# A nanobody against a bacterial BRCT domain

A tyrosine, the only one in the target sequence, sits on a helix at the site where this nanobody is modelled to bind. The site also offers strands and loops that mix hydrophobic side chains with acidic ones. The target comes from a bacterial BRCT domain-containing protein. Every structure and every change in binding described here is a computer prediction rather than an experimental observation.

Target sequence: MAGKTFVLSGALESMGRQEATEKIEALGGKVSGSVSKKTDFLLSGEKSGSKYTKAQELGIAIIDEDAFLALVTGGGFDL

Starting nanobody (VHH): QVQLQESGGGLVQPGGSLRLSCAASGSLSNVLNEGWYRQTPGNQRELVATILNTGMIYYADSLKGRFTISRENAENTVYLQMNSLKPEDTAIYYCKYAGLGEDGYLRYYWGQGTQVTVSS

Folding the sequences together gives this model.
Amino acid sequence: MAGKTFVLSGALESMGRQEATEKIEALGGKVSGSVSKKTDFLLSGEKSGSKYTKAQELGIAIIDEDAFLALVTGGGFDL
Amino acid sequence: QVQLQESGGGLVQPGGSLRLSCAASGSLSNVLNEGWYRQTPGNQRELVATILNTGMIYYADSLKGRFTISRENAENTVYLQMNSLKPEDTAIYYCKYAGLGEDGYLRYYWGQGTQVTVSS
């Protein structure tokens, strides 16, 4: 997660935006307010709208809350 | 509007294999991710595996090497290949589909579940 840039969108079930930001920052990541080509992940809850659309247009990886929790607890992604 | 149909569950001996399928039908314009969860009585659902919109894949650490998730885009179907099954894998397996609904917002959809029982 170190050096990765996240954008938050929508409503998460288990935590608020501030808690998610703190978890990301504790692991060396960054949170940005807008989606750009520099964005590594969109953390998307339900009812995400324009940020979701932008992420799709730019090919940004979109993770839901469950994938985010797995990532921050030491799980990995395998492509 | 979107319906998920799981199949492939059943009774299997320890060490055996099953392949679960989750077919999505209905009208969603975009797929965000698809995944498999499992649940035993008295416990919360736990994430088993997921595929993201970019093709990135996550597996729960305890299941790495035994389970493989894959997707058939032409059929809107995601599979979970389960090998080397153990009695502790006994659970109801659910698929989850996250995608853009007709209203333009992210929606989550769940299947009804399929039972997997690993017992000698």

Numbering runs sequentially along each chain and follows no antibody scheme. At the start, the binder's CDR1 lies against target Tyr52, Ile62 and Asp64. CDR2 covers a hydrophobic stretch including target Phe41, Ile63, Phe77 and Leu79. CDR3 reaches the loop around target Glu46, and its Lys96 forms salt bridges with target Asp64 and Asp66.

All mutations are in the binder. Each variant is built on the current lead, initially the starting design, and compared with it.

## Valine in place of Leu32, isoleucine in place of Met56 and Leu100

Leu32 in CDR1 packs against target Tyr52 and Ile62, Met56 in CDR2 against target Phe41 and Leu79, and Leu100 in CDR3 against target Tyr52. The variant comes out level in the prediction and is set aside. Val32 keeps only target Ile62, Ile56 just grazes target Ala61, and Ile100 retains the tyrosine. A new backbone hydrogen bond from binder Gly104 to target Ser48 may offset the lost packing.

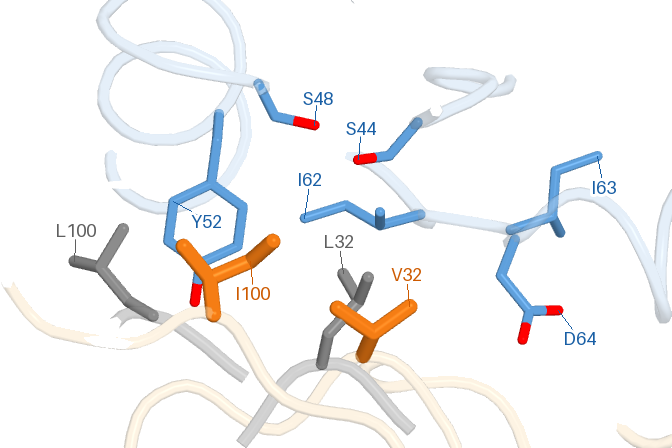
Val32 and Ile100 are shown with target residues including Tyr52 and Ile62, with old side chains gray, new ones orange and the target blue. Throughout, dashed lines are the polar contacts of just the one model drawn; only those that persist from model to model count as bonds in the text.

## Arginine in place of Tyr59, phenylalanine in place of Tyr105, tryptophan in place of Tyr108

Tyr59 in CDR2 brushes target Gly76 and Asp78, while in CDR3 Tyr105 rests on target Lys47 and Tyr108 on target Asp64. Predicted binding is about unchanged, so the lead stays. Arg59 forms a salt bridge with target Asp78, Phe105 keeps its predecessor's contact, and Trp108 shifts to target Gly45 and Glu46. An added ion pair need not pay, perhaps because both charges must shed water.

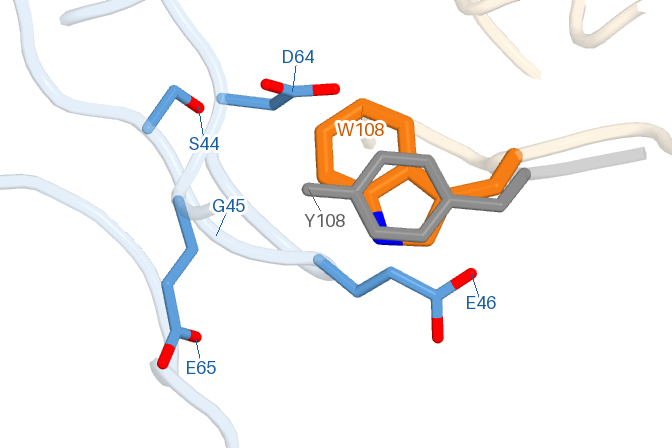
Trp108 is shown with target Gly45, Glu46 and Asp64.

## Arginine in place of Met56

Met56 lies on the hydrophobic side chains of target Phe41 and Leu79. This variant comes out behind in the prediction and is dropped. It has no reliably modelled pose, so contacts cannot explain the loss. A charge may be hard to accommodate here with the binder's other residues as they stand.

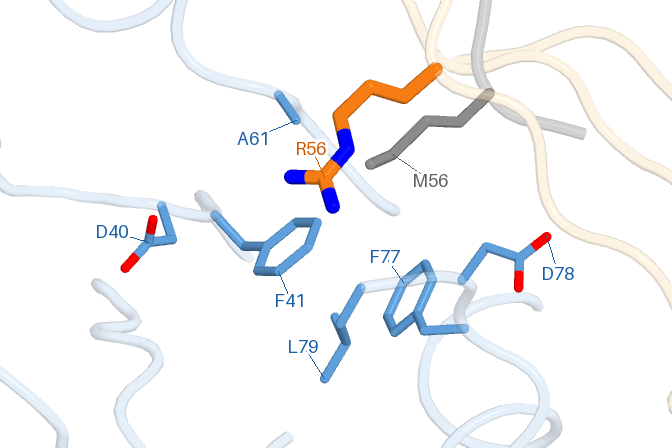
Arg56 is shown with target Phe41, Asp78 and Leu79.

## Alanine in place of Gly104

Gly104 in CDR3 makes only glancing contact with target Ser48. The prediction is a tie, and glycine stays. Ala104 finds no lasting partner, while binder Leu32 trades target Ile62 for Gln56. The added methyl group apparently has nothing to fill.

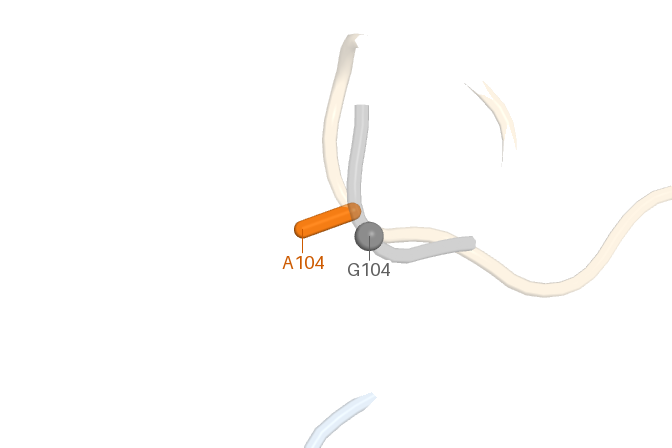
Ala104 is shown with no target residue close enough to draw.

## Leucine in place of Tyr58

Tyr58 in CDR2 spreads over target Ala70, Gly75, Gly76 and Phe77. The variant comes out ahead in the prediction and becomes the current lead.

Leu58 packs against target Ala67 and Phe77. CDR3 also engages further: Gly104 and Leu106 form backbone hydrogen bonds with target Ser48 and Glu46, respectively, and Tyr105 adds packing on that glutamate. The smaller hydrophobic side chain plausibly lets the whole binder seat better.

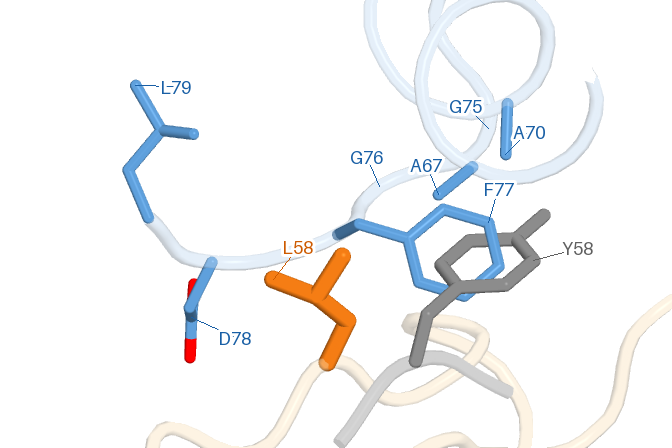
Leu58 is shown with target Ala67, Ala70 and Phe77.

## Aspartate in place of Asn33, phenylalanine in place of Tyr105, arginine in place of Tyr108

In the current lead, Asn33 of CDR1 and Tyr108 both hydrogen-bond to target Asp64, and Tyr105 lies against target Glu46 and Lys47. The variant draws level in the prediction and is not kept. Arg108 forms salt bridges with target Glu13 and Asp66, but Asp33 brings a negative charge close to target Asp64. Phe105 packs as before. Attraction and repulsion may cancel, though neither is isolated.

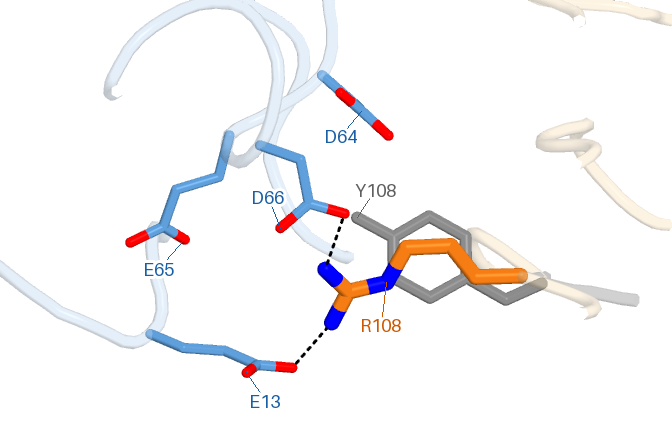
Arg108 is shown with target Glu13, Asp64 and Asp66.

## Asparagine in place of Thr54, arginine in place of Met56 and Tyr108

Thr54 in CDR2 touches target Ala61, Met56 covers target Phe41 and Leu79, and Tyr108 hydrogen-bonds to target Asp64. Together the mutations come out ahead in the prediction, and all three enter the lead.

Asn54 keeps the alanine contact and adds a hydrogen bond to the backbone of target Gly59. Arg56 lies on target Phe41 and hydrogen-bonds to the backbone of Leu79, despite the like charge of nearby target Lys4. Arg108 pairs with target Glu13 and Asp66. Elsewhere, binder Tyr37 and Asp61 gain hydrogen bonds to the target backbone, while Asn33 loses its bond to target Asp64.

No single mutation can take the credit. Since Arg56 was unfavorable alone in the starting design, its effect probably depends on the rest of the interface.

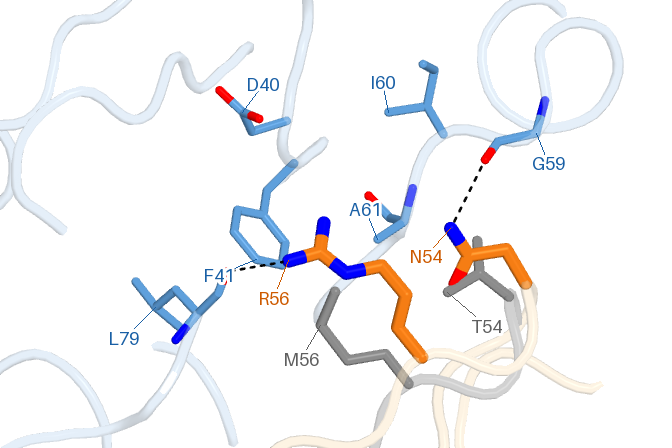
Arg56 and Asn54 are shown with target Phe41, Gly59, Ala61 and Leu79.

## Leucine in place of Asn33

Asn33 now only skims target Ile62, Ile63 and Asp64. Leucine comes out ahead in the prediction and is carried forward. It packs against target Ile63 and Asp64. A polar group that has lost its hydrogen bond probably offers less here than a hydrocarbon able to meet the isoleucine.

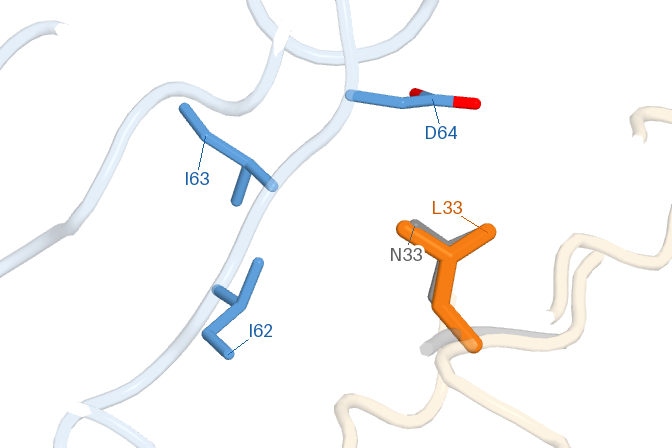
Leu33 is shown with target Ile62, Ile63 and Asp64.

## Isoleucine in place of Leu28

Leu28 in CDR1 has no persistent contact with the target. The two designs come out even in the prediction, and the lead is unchanged. Ile28 also stays clear of the target, as might be expected for such a conservative exchange.

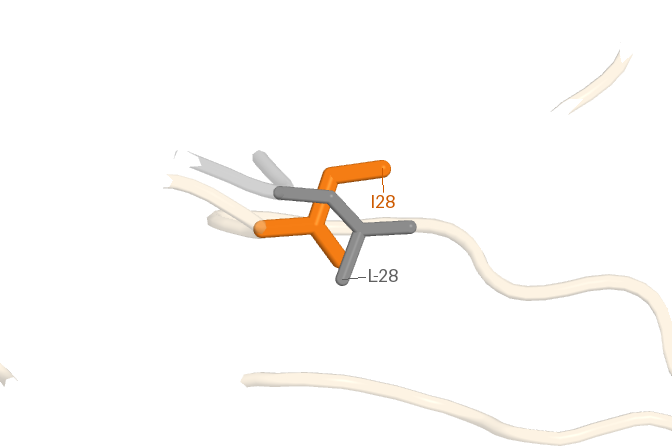
Ile28 is shown with no target residue near enough to include.

## Valine in place of Leu32, isoleucine in place of Arg56, glutamine in place of Leu106

Leu32 contacts target Tyr52 and Ile62, Arg56 spans target Phe41 and Leu79, and Leu106 holds target Glu46 through packing and a backbone hydrogen bond. The variant comes out far behind in the prediction and is discarded.

Val32 loses the tyrosine, and Ile56 has no stable contact. Gln106 preserves the hold on target Glu46 and adds a hydrogen bond to the backbone of target Ser44. Lost reach at 32 and 56 is a plausible cause, but similar shortening was tolerated in the starting design, and the glutamine may share the blame.

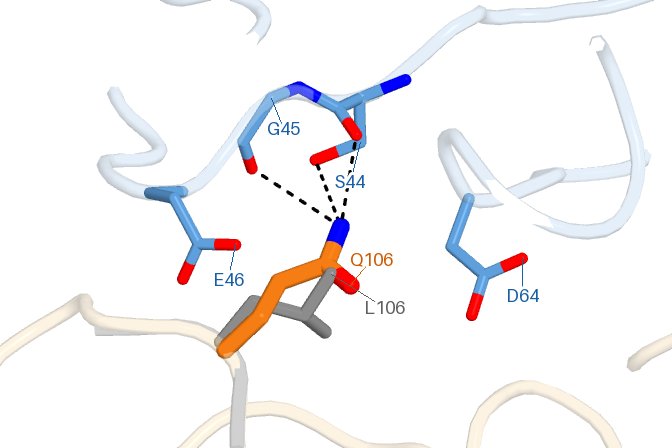
Gln106 is shown with target Ser44, Gly45 and Glu46.

## Threonine in place of Arg56

Arg56 packs against target Phe41 and Leu79 and hydrogen-bonds to the latter's backbone. The prediction has threonine coming out behind, so arginine stays. Thr56 merely grazes target Ala61, and new contacts from binder Tyr59 and Lys64 to target Asp78 do not make up the difference. In this lead, arginine's reach seems to outweigh its proximity to target Lys4.

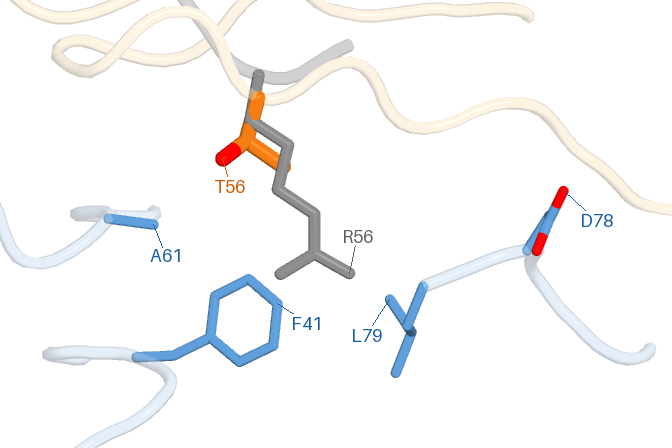
Thr56 is shown with target Phe41, Ala61 and Leu79.

## Isoleucine in place of Leu58, leucine in place of Gly104, methionine in place of Leu106

Leu58 now rests on target Leu79, while Gly104 and Leu106 form backbone hydrogen bonds with target Ser48 and Glu46. The variant comes out level in the prediction and is not adopted. Ile58 extends its packing to target Phe41 and Phe77, but binder Arg56 loses its packing on target Leu79. Leu104 and Met106 keep the backbone bonds, which probably explains why these positions tolerate different side chains.

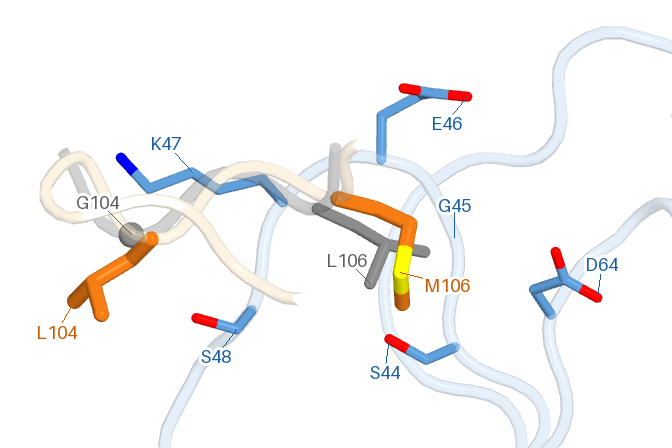
Met106 and Leu104 are shown with target Glu46, Lys47 and Ser48.

## Isoleucine in place of Leu52 and Ala98, leucine in place of Tyr105

Leu52 in CDR2 sits against target Ile63. In CDR3, Ala98 lightly touches target Asp64, and Tyr105 covers target Glu46 and Lys47. This combination comes out far behind in the prediction, and the lead stands. No dependable pose emerges. Crowding at 98, altered branching at 52 or loss of the ring at 105 could each contribute.

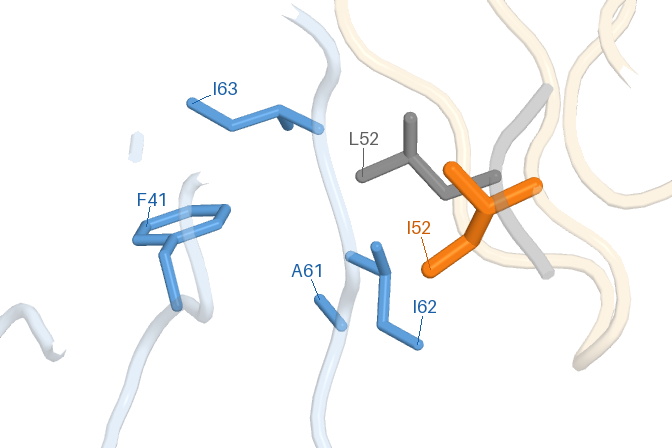
Ile52 is shown with target Phe41 and Ile63, with the variant laid onto the earlier design's pose.

## Isoleucine in place of Leu28, histidine in place of Asn30, threonine in place of Glu34

None of these CDR1 residues makes steady contact with the target. The variant comes out ahead in the prediction and takes over as the current lead, with all three mutations. The new residues also stay off the target, so contacts do not explain the gain. Ile28 was neutral alone. A change in loop shape, or one fewer negative charge near an acidic target, might be responsible.

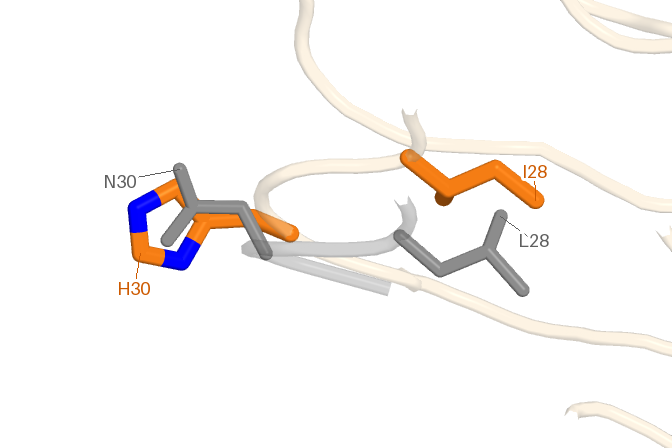
His30 and Ile28 are shown with no target residue close enough to draw.

## Lysine in place of Arg108

Arg108 forms salt bridges with target Glu13 and Asp66 and packs against target Asp64 and Asp66. Lysine comes out behind in the prediction and is not kept. It retains only the bridge to Asp66, and binder Trp110 loses its contact with that residue. Arginine's broad guanidinium group can probably span two carboxylates where lysine's compact amine serves one.

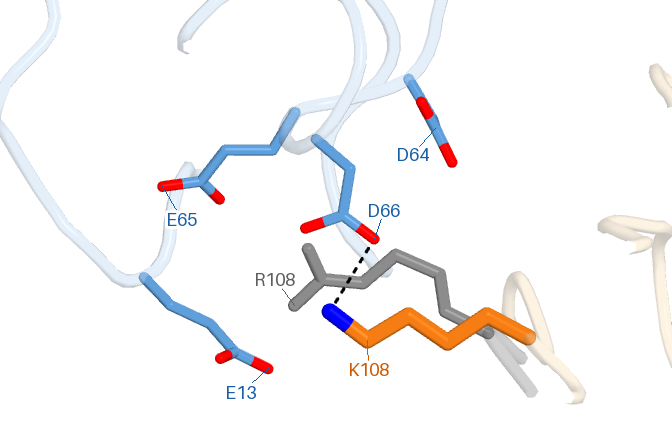
Lys108 is shown with target Glu13, Asp64 and Asp66.

## Asparagine in place of Leu33

Leu33 lies against target Ile63 and Asp64. Restoring the original residue comes out behind in the prediction, so leucine remains. Asn33 hydrogen-bonds to the backbone of target Ile62, but binder Leu32, Leu47 and Leu100 each lose a packing contact. Tested in both directions, this position appears to favor hydrophobic fit, which may also steady other contacts.

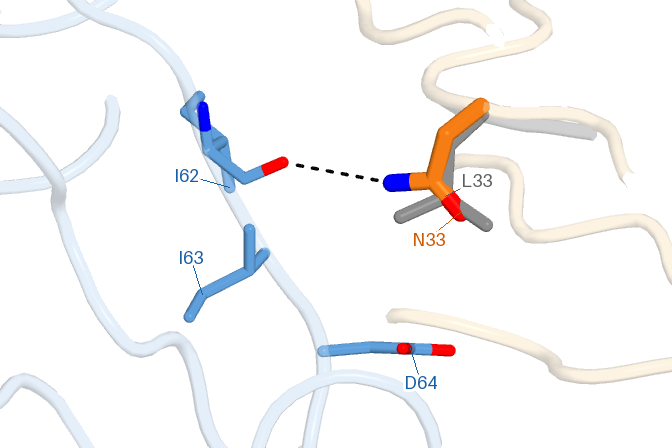
Asn33 is shown with target Ile62, Ile63 and Asp64.

## Glutamate in place of Leu52, tyrosine in place of Arg56, glycine in place of Ala98

Leu52 contacts target Ile63, Arg56 holds target Phe41 and Leu79, and Ala98 brushes target Asp64. In the prediction this variant comes out far behind, and it is dropped. Its pose is too uncertain to interpret. A carboxylate against an isoleucine is a likely liability, although losing the arginine or loosening CDR3 with glycine may also matter.

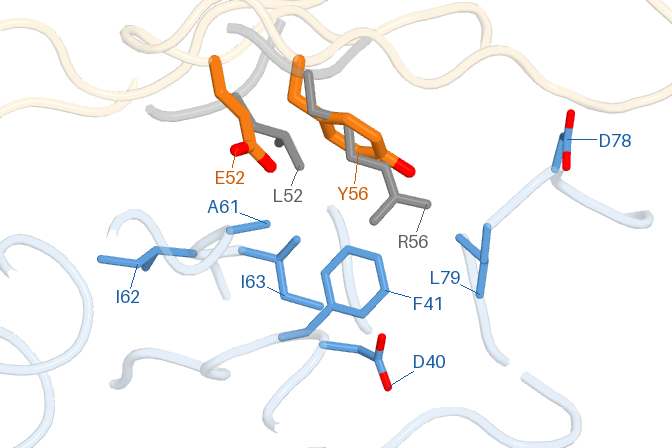
Tyr56 and Glu52 are shown with target Phe41, Ile63 and Leu79, with the variant laid onto the earlier design's pose.

## Aspartate in place of Arg108

Arg108 sits among target Glu13, Asp64 and Asp66. Aspartate comes out far behind in the prediction, and arginine is retained. The model cannot place this variant with confidence. Reversing the charge presumably replaces the salt bridges with repulsion from the acidic cluster.

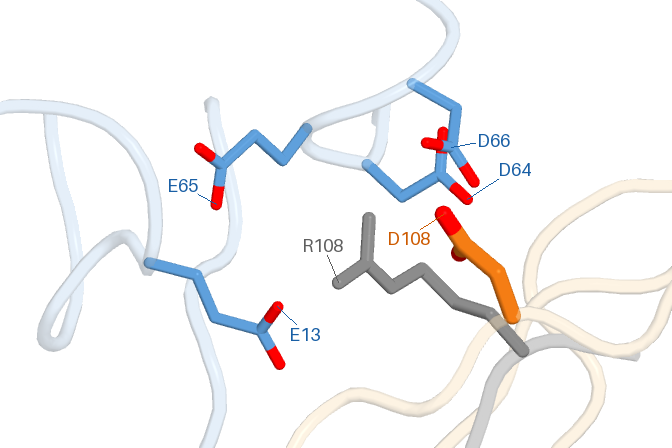
Asp108 is shown with target Glu13, Asp64 and Asp66, with the variant laid onto the earlier design's pose.

## The resulting design

The best design overall carries Ile28, His30, Leu33, Thr34, Asn54, Arg56, Leu58 and Arg108. It comes out far ahead of the starting nanobody in the prediction, with a confidently modelled interface.

Final sequence: QVQLQESGGGLVQPGGSLRLSCAASGSISHVLLTGWYRQTPGNQRELVATILNNGRILYADSLKGRFTISRENAENTVYLQMNSLKPEDTAIYYCKYAGLGEDGYLRRYWGQGTQVTVSS

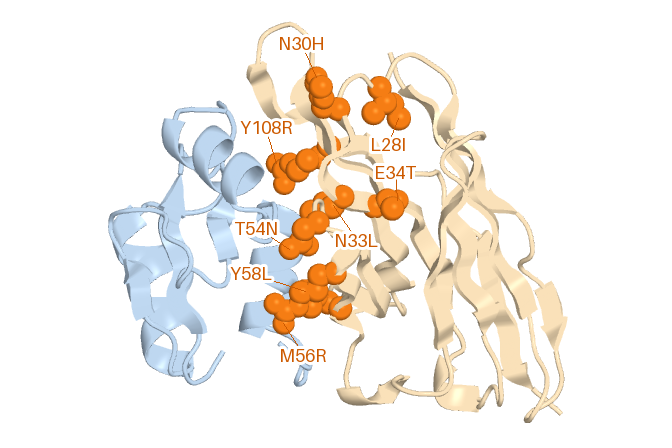
The whole final complex is shown with the target pale blue, the binder pale orange and side chains that differ from the start as orange spheres.

## What this target wants from a binder

The predictions favor positive charge at the cluster of target Glu13, Asp64 and Asp66. Binder Lys96, never varied, pairs with both aspartates. At 108, arginine is preferred to lysine, and aspartate is strongly disfavored.

Along target Tyr52, Ile62 and Ile63, they favor hydrophobic packing, supplied by binder leucines 32, 33, 52 and 100. The evidence is clearest at 33, since the others changed only in combinations. Toward target Phe77 and Leu79, leucine at 58 is preferred to tyrosine. Position 56 favors arginine's reach over threonine in the developed interface, although arginine was a predicted liability in the starting one.

Hydrogen bonds to the target backbone complete the modelled interface. Binder Asn53 and Asn54 bind along target Gly59 to Ile62, framework residues Tyr37 and Asp61 add further bonds, and positions 104 and 106 pair with target Ser48 and Glu46 through their own backbones, allowing some side-chain freedom.

The predictions argue against acidic residues facing the acidic cluster and against short side chains at 56 once arginine is established. They also counsel caution in changing 52 and 98, since both variants that altered this pair, each with a third mutation, lost a reliable pose.